Researcher: How does a small helical binder grip a site made mostly of loops, where greasy side chains lie among charged and polar ones? The target is a hydrogenase maturation protease from Halobacteria.

Target sequence: MTTTGEVGTAELPTSQAVVGVGSRVMRDDGVGFHAIEALRERSLPPGTTVSHAGTTAFLALEAMSGSDRAIVVDALAVDDEPGCVRTFRYDDPGETPPEVTMHDFSFSDALAVGDAAYDLPETVELVGVVPAVLEPGLELSDPVSDALPELVSHITTRLNTPL

Starting minibinder, 92 residues: SKEYIKEQLDYVEELADEYTKKELNADTKDIVDILIEGLDFAYINVKFGRIGVSRLRRLLKKLRKFYKKVEKNPELKERAEKLKFRLELFSQ

Here is the predicted structure of the unmutated complex.
Amino acid sequence: MTTTGEVGTAELPTSQAVVGVGSRVMRDDGVGFHAIEALRERSLPPGTTVSHAGTTAFLALEAMSGSDRAIVVDALAVDDEPGCVRTFRYDDPGETPPEVTMHDFSFSDALAVGDAAYDLPETVELVGVVPAVLEPGLELSDPVSDALPELVSHITTRLNTPL
Amino acid sequence: SKEYIKEQLDYVEELADEYTKKELNADTKDIVDILIEGLDFAYINVKFGRIGVSRLRRLLKKLRKFYKKVEKNPELKERAEKLKFRLELFSQ
């Protein structure tokens, strides 16, 4: 029925999507891409997909469609120390997650509209890192690069946690 | 911001020009992916009125040159097909 860290009921996801977002050519705005690449090297729970949707909200919705949980990974537009890892939930009415790096729609608007067109998960979470540098370039800043293992660990912990 | 968008597109164009001139190497798979994402980004921002169609047209021209370089390499076949599809779709 269940394995390590599971509750052993229908609450445990059978399918999960981890979706990196943000621009991989704008330094720390590429942290979602780098997190996805790191996750591809790890053993993940069965039924977990990982992908990078760039800055296109509808690609992110497509990637999460049909899953029980989606975890969106991006640089976070919050006033905190660069390299700080934070988690937010879109399904919590008392929470207002920060804007993610999308260039077609705000992601919250895309979720609301996409519910009519996609089989969106009931649980959508945002995990990310506060950026230090947002300028052209392929490399993460030192604070964000140093935070990448912690970010990946947070994501894998969420993947092993009941809904 | 429009400045952030322009900086990103300028860099994508720079990468396209650079890798069109370079010999194919271990980084080329990643660069094809980056350029495809850059093209998608340019298209979206034209659709939302944040950049002019001439920027997209210029990027398309650069990527057609790059495509001719990568289409010949069988190790890049999947990526080359993705790029070709974008070039055809966004050229109207």

Modeller: It has to cover the greasy patches while giving buried polar groups a partner. However plausible they seem, all structures and outcomes here are computed, not measured.

Researcher: Would Q8M+N45T leave the binder holding the target any differently from the starting design?

Modeller: No, predicted binding is essentially unchanged. On binder helix 1, Q8 hydrogen-bonds to target S23 and lies against V25 and M26. Methionine gives up the bond but packs against all three, perhaps a fair trade. Position 45, on helix 2, only grazes target H103 either way. The starting design remains the running best.

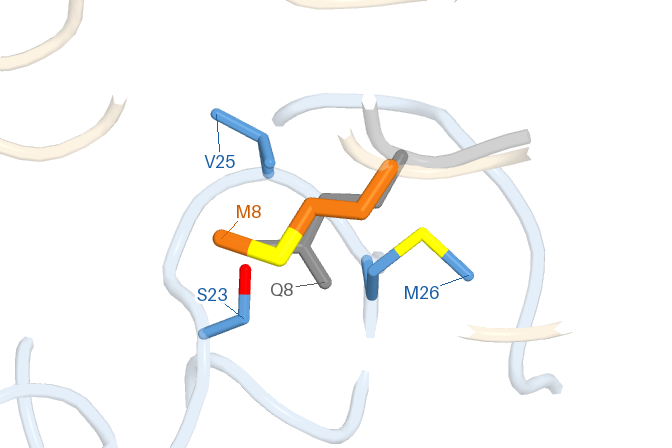
Q8M beside target S23, V25 and M26, with the old side chain gray, the new one orange and target residues blue. Throughout, dashed lines are the polar contacts of just the one model drawn; the description keeps to bonds found in a majority of the models.

Researcher: Predict the effect of E37R+F48L on complex formation.

Modeller: It is predicted to be strongly disfavoured. On helix 2, E37 forms a salt bridge with target R24, and F48 rests on target D104 and F105. The variant has no reliable pose. Setting arginine against arginine could be repulsive, but this round cannot separate the two substitutions.

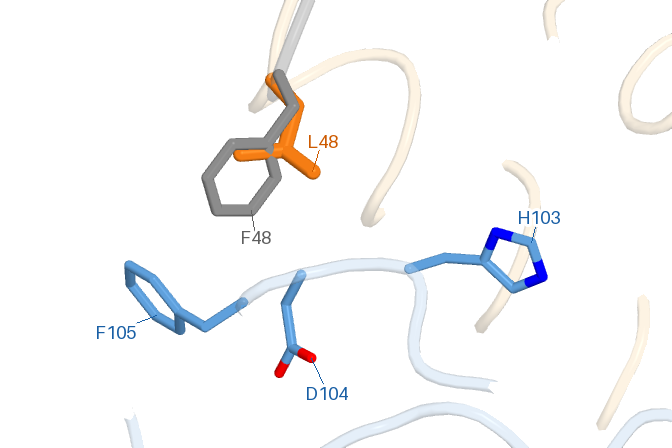
F48L, overlaid on the earlier pose, with target H103, D104 and F105.

Researcher: Is Y4N+D33E harmful or helpful to the complex?

Modeller: Harmful, in the prediction. Y4, on helix 1, lies against target M26 and H103 and hydrogen-bonds to D29, whereas the small asparagine merely brushes M26. Position 33, on helix 2, loses only a faint touch on target R24, so the missing ring is the likelier cause.

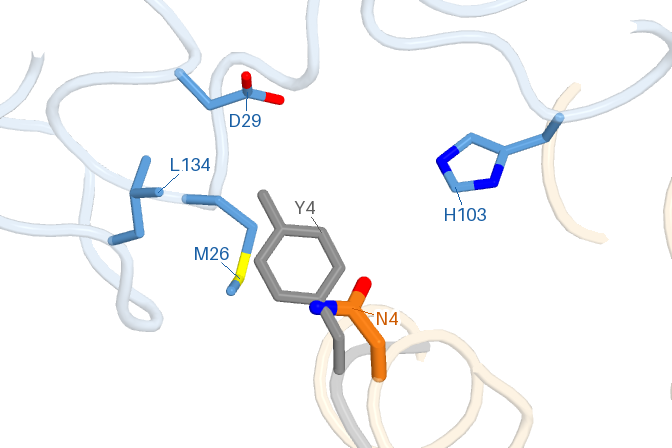
Y4N with target M26, D29, H103 and L134.

Researcher: Would Y11N bind any differently from the running best?

Modeller: Yes, far more weakly, as modelled. Y11, on helix 1, covers target V25 and the loop of P136, G137 and L138. With asparagine, no dependable pose emerges. A short polar side chain probably cannot cover that largely nonpolar surface.

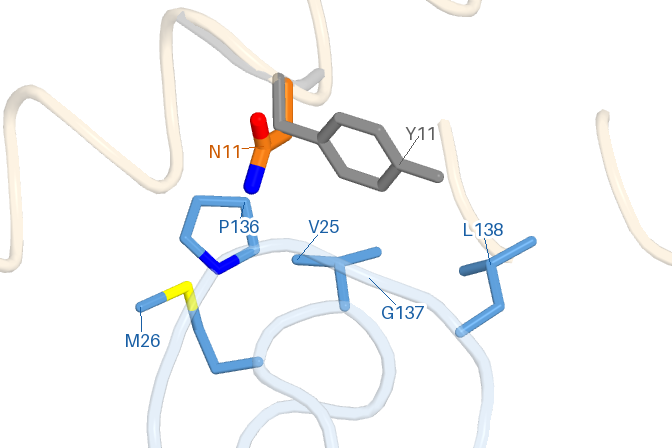
Y11N, overlaid on the earlier pose, with target V25, M26 and P136 to L138.

Researcher: What does I34L+R50Y do to complex formation?

Modeller: It is predicted to hinder it greatly. On helix 2, I34 contacts target R24 and L138; leucine, branched differently, swaps L138 for V25. In a binder loop, R50 hydrogen-bonds to the backbone of target H103, while tyrosine leans on D104 instead. Either change could be responsible.

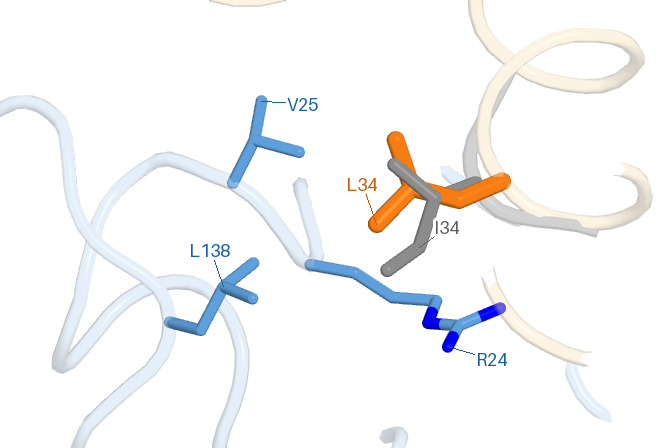
I34L with target R24, V25 and L138.

Researcher: Does F41M harm or help?

Modeller: It is predicted to help, and becomes the running best. Both side chains, on helix 2, sit against target H103. Elsewhere, binder Q8 gains a hydrogen bond to H103 and E7 reaches target M26, while Y4 slips off H103. Flexible methionine may let the binder settle around that histidine better than a rigid ring does.

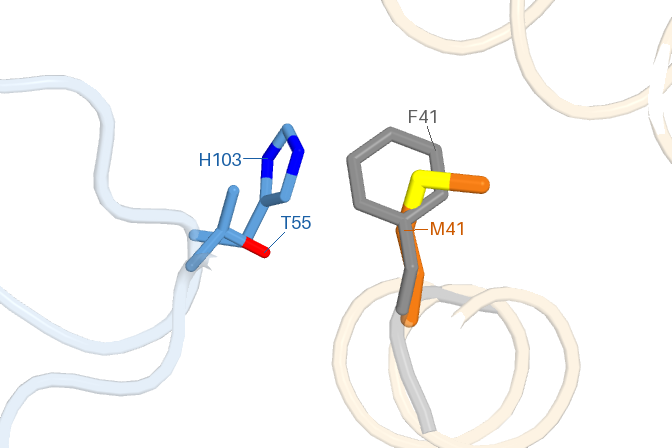
F41M with target T55 and H103.

Researcher: Would Q8T+R50Q alter binding?

Modeller: Yes, it is expected to weaken. Q8 now hydrogen-bonds to target S23 and H103; the shorter threonine makes neither bond and only skims V25 and M26. Q50 loses the bond to the H103 backbone. Binder Y4 and I5 pick up contact with H103, apparently without compensating, and I44 leaves target D104.

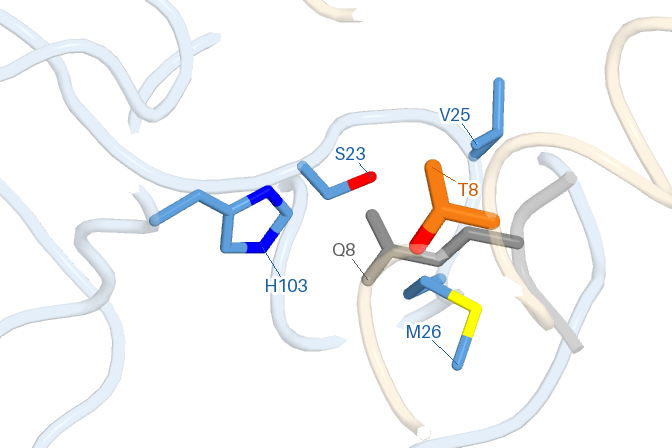
Q8T with target S23, V25, M26 and H103.

Researcher: What is the forecast for complex formation with Y11F?

Modeller: It is predicted to be unaffected. Phenylalanine covers the same target residues, V25 and P136 to L138. Given the asparagine result, the ring seems to matter and the hydroxyl to be dispensable. The running best keeps tyrosine.

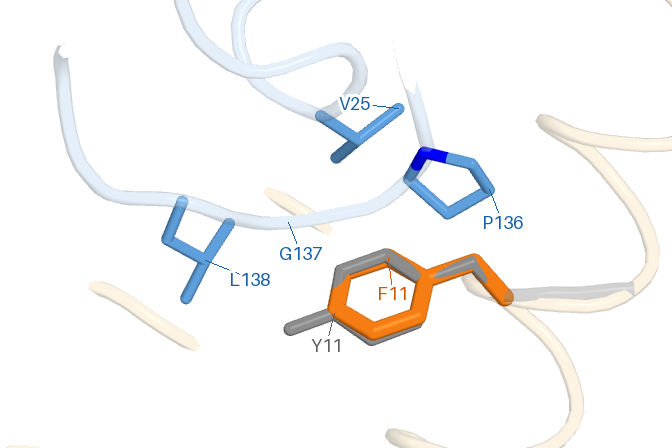
Y11F with target V25, P136, G137 and L138.

Researcher: Is E7K+Q8E harmful or helpful?

Modeller: Helpful, by prediction, and both carry forward. On helix 1, E7 lay against target M26; lysine instead forms a salt bridge with target E135 and touches P136. E8 keeps glutamine's reach and both hydrogen bonds, and adds packing against target H103. Binder Y4 also gains target T101 and H103. Neither substitution can take the credit alone.

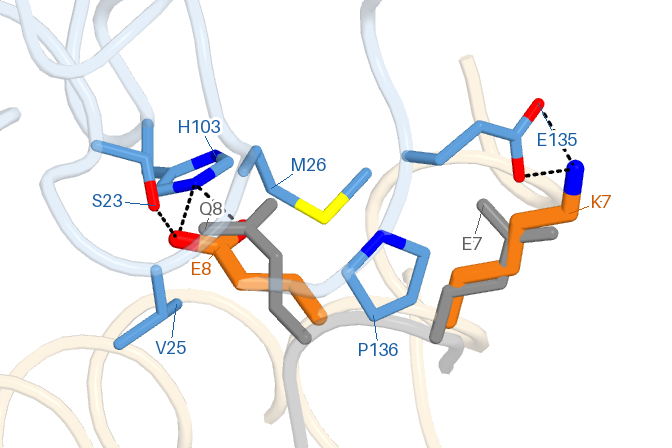
E7K+Q8E with target S23, V25, M26, H103, E135 and P136.

Researcher: Would E8Y+Y11L bind differently from this running best?

Modeller: Yes, much more weakly in the model. Bulky Y8 still meets target S23, V25 and M26, but loses both hydrogen bonds and its hold on H103. L11 keeps target V25 and P136 but misses G137 and L138, and binder I34 also leaves L138. Leucine may be greasy enough yet too small, though the two effects are entangled.

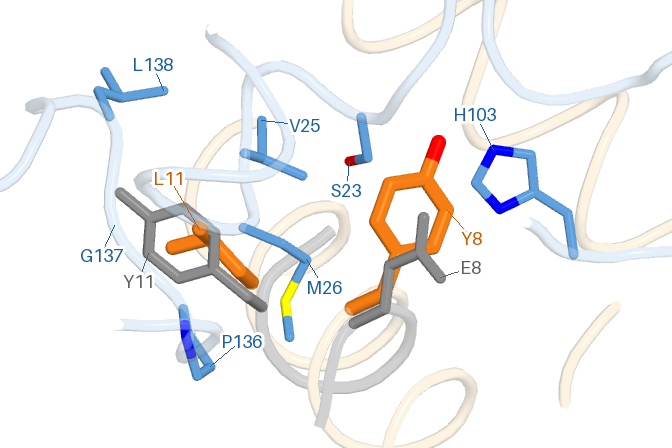
E8Y+Y11L with target S23, V25, M26, H103 and P136 to L138.

Researcher: Predict how Y4K+L15K affects complex formation.

Modeller: It is predicted to be heavily disfavoured. K4 makes a salt bridge with target D29 and keeps M26, but loses the ring's contacts with T101 and H103. Farther along helix 1, position 15 loses its slight touch on target V25. The new charge pair seems unable to offset the combined losses.

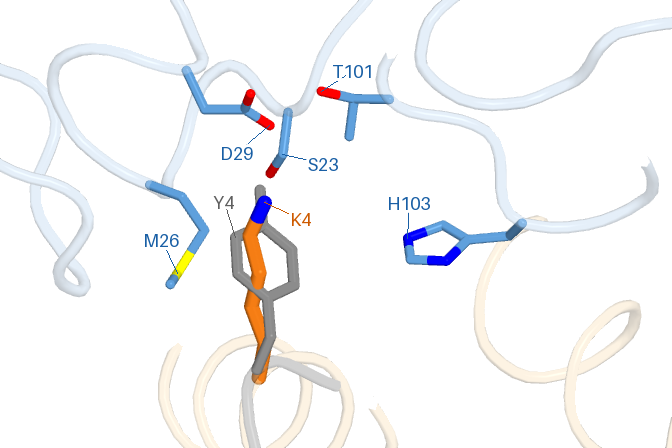
Y4K with target S23, M26, D29, T101 and H103.

Researcher: Does D30Q hurt or help the complex?

Modeller: Neither; it is computed to be roughly neutral and is not kept. On helix 2, D30 hardly reaches target R24, and glutamine only brushes R24 and F33, as befits a position at the rim.

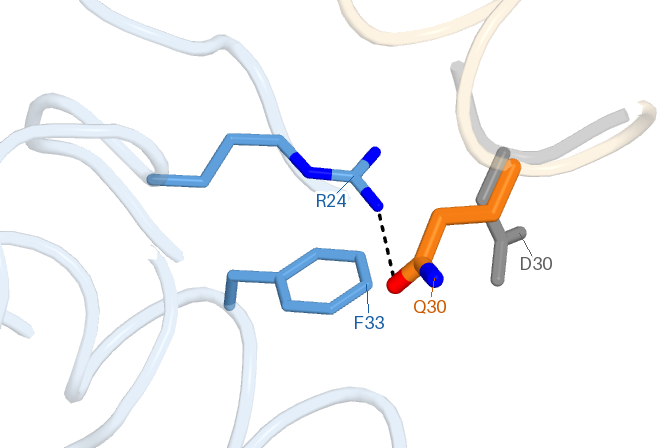
D30Q with target R24 and F33.

Researcher: Would D30Y+R50K change binding?

Modeller: Yes, predicted binding is stronger, making this the running best. The local contacts don't explain it: Y30 only grazes target R24, and K50 loses the backbone hydrogen bond, just skimming target H103 and D104. Elsewhere, binder E8 gains packing with target S23, and E37 with R24. K7 moves from target E135 and P136 to M26, so its salt bridge looks dispensable.

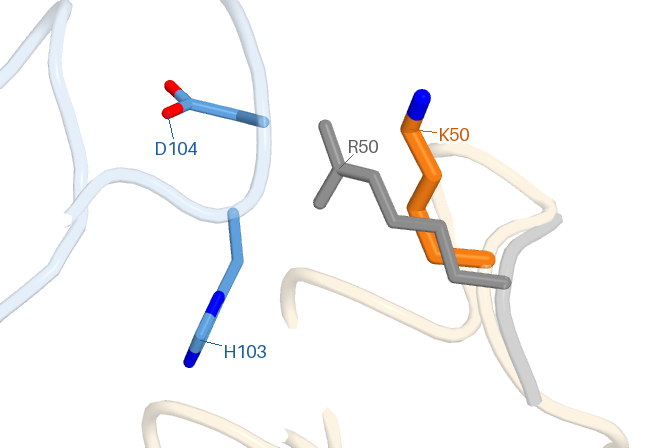
R50K with target H103 and D104, the old binder overlaid on the new pose.

Researcher: What should N45Q do to complex formation?

Modeller: It is predicted to leave it about the same. N45 barely reaches target H103 and D104. The longer glutamine settles against H103, and binder K50 bonds to that residue's backbone, but the extra contacts bring no clear gain. N45 stays.

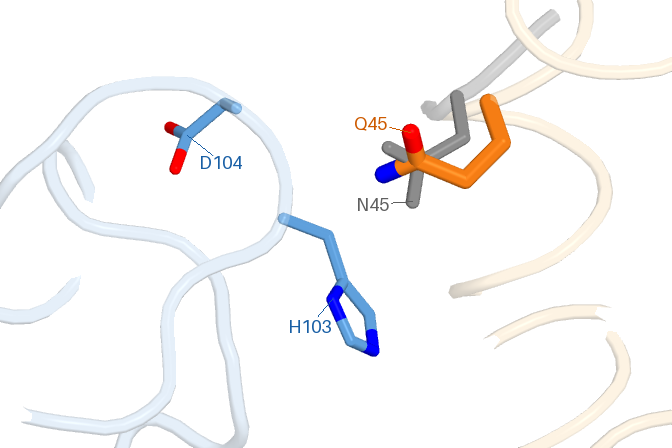
N45Q with target H103 and D104.

Researcher: Is Y4F harmful or helpful?

Modeller: Neither, as modelled, so tyrosine stays. Phenylalanine cannot hydrogen-bond to target D29, but packs against it and S23 as well as M26, T101 and H103. Binder K7 also regains its bridge to target E135. Taken with the asparagine and lysine variants, this suggests the ring matters more than a polar link to D29.

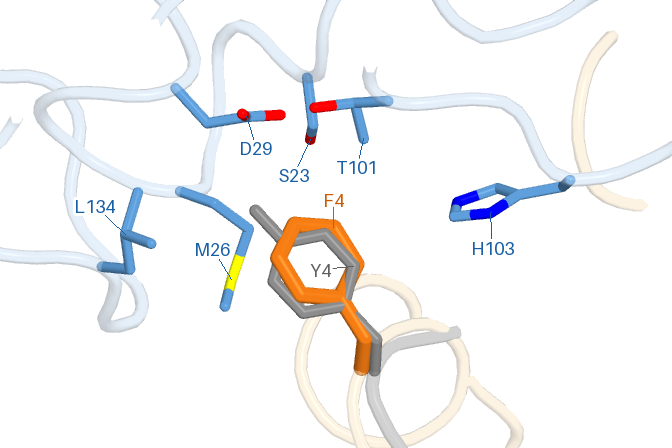
Y4F with target S23, M26, D29, T101, H103 and L134.

Researcher: Would I5T+E8D bind any differently?

Modeller: Yes, far more weakly by prediction, with no trustworthy pose. I5, on helix 1, rests on target H103, and threonine is smaller and more polar. Aspartate keeps E8's charge but is one carbon shorter, perhaps too short to link target S23 and H103. Both may contribute.

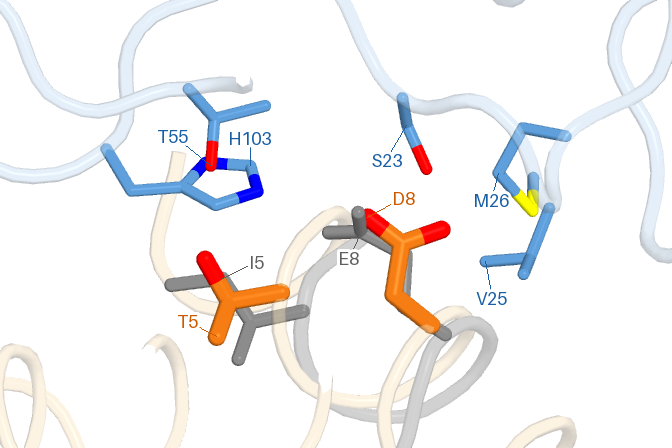
I5T+E8D, overlaid on the earlier pose, with target S23, V25, M26, T55 and H103.

Researcher: Predict the effect of F48L alone on complex formation.

Modeller: It is predicted to make little difference, and is not kept. F48 contacts target F58, D104 and F105; leucine retains only D104, while binder K50 gains a hydrogen bond to the D104 backbone. This points to E37R as the problem in the earlier pairing, although the surrounding design has since changed.

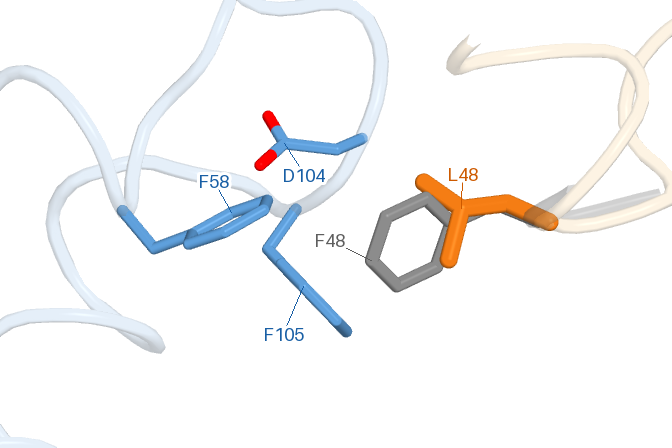
F48L with target F58, D104 and F105.

Researcher: Which design comes out best overall?

Modeller: The one carrying E7K+Q8E+D30Y+F41M+R50K, which is predicted to bind far better than the start, with a confidently modelled interface.

Its sequence: SKEYIKKELDYVEELADEYTKKELNADTKYIVDILIEGLDMAYINVKFGKIGVSRLRRLLKKLRKFYKKVEKNPELKERAEKLKFRLELFSQ

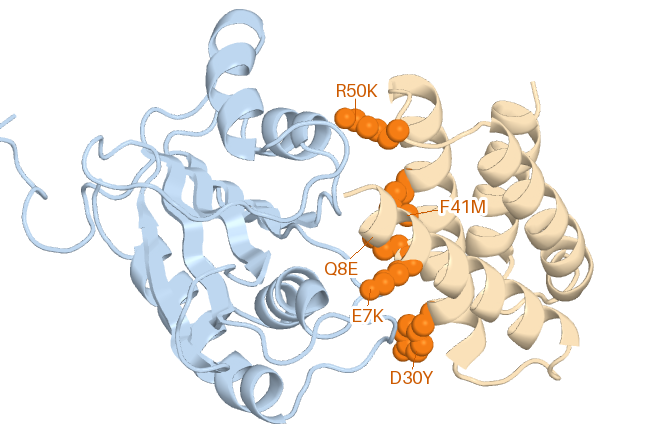
The final complex, target pale blue and binder pale orange, with side chains that differ from the start as orange spheres.

Researcher: So what does this target want from a binder?

Modeller: On helix 1, the predictions favour aromatic rings at position 11, over target V25 and P136 to L138, and at position 4, against M26, T101 and H103. Tyrosine or phenylalanine serves at either. Position 8 suits a long, flexible side chain, with glutamate linking target S23 and H103 in the best design.

On helix 2, they favour methionine over phenylalanine at 41, against target H103, and keeping E37 opposite R24. I34, against target R24 and L138, and helix 1's I5, against H103, seem worth preserving, though neither is changed alone. Binder I44 and F48 cover target F58, but 48 tolerates leucine, and 30 and 45 are also permissive.

The predictions argue against losing either ring on helix 1 and, less certainly because those substitutions come in pairs, against short or bulky residues at 8 and a positive charge facing target R24.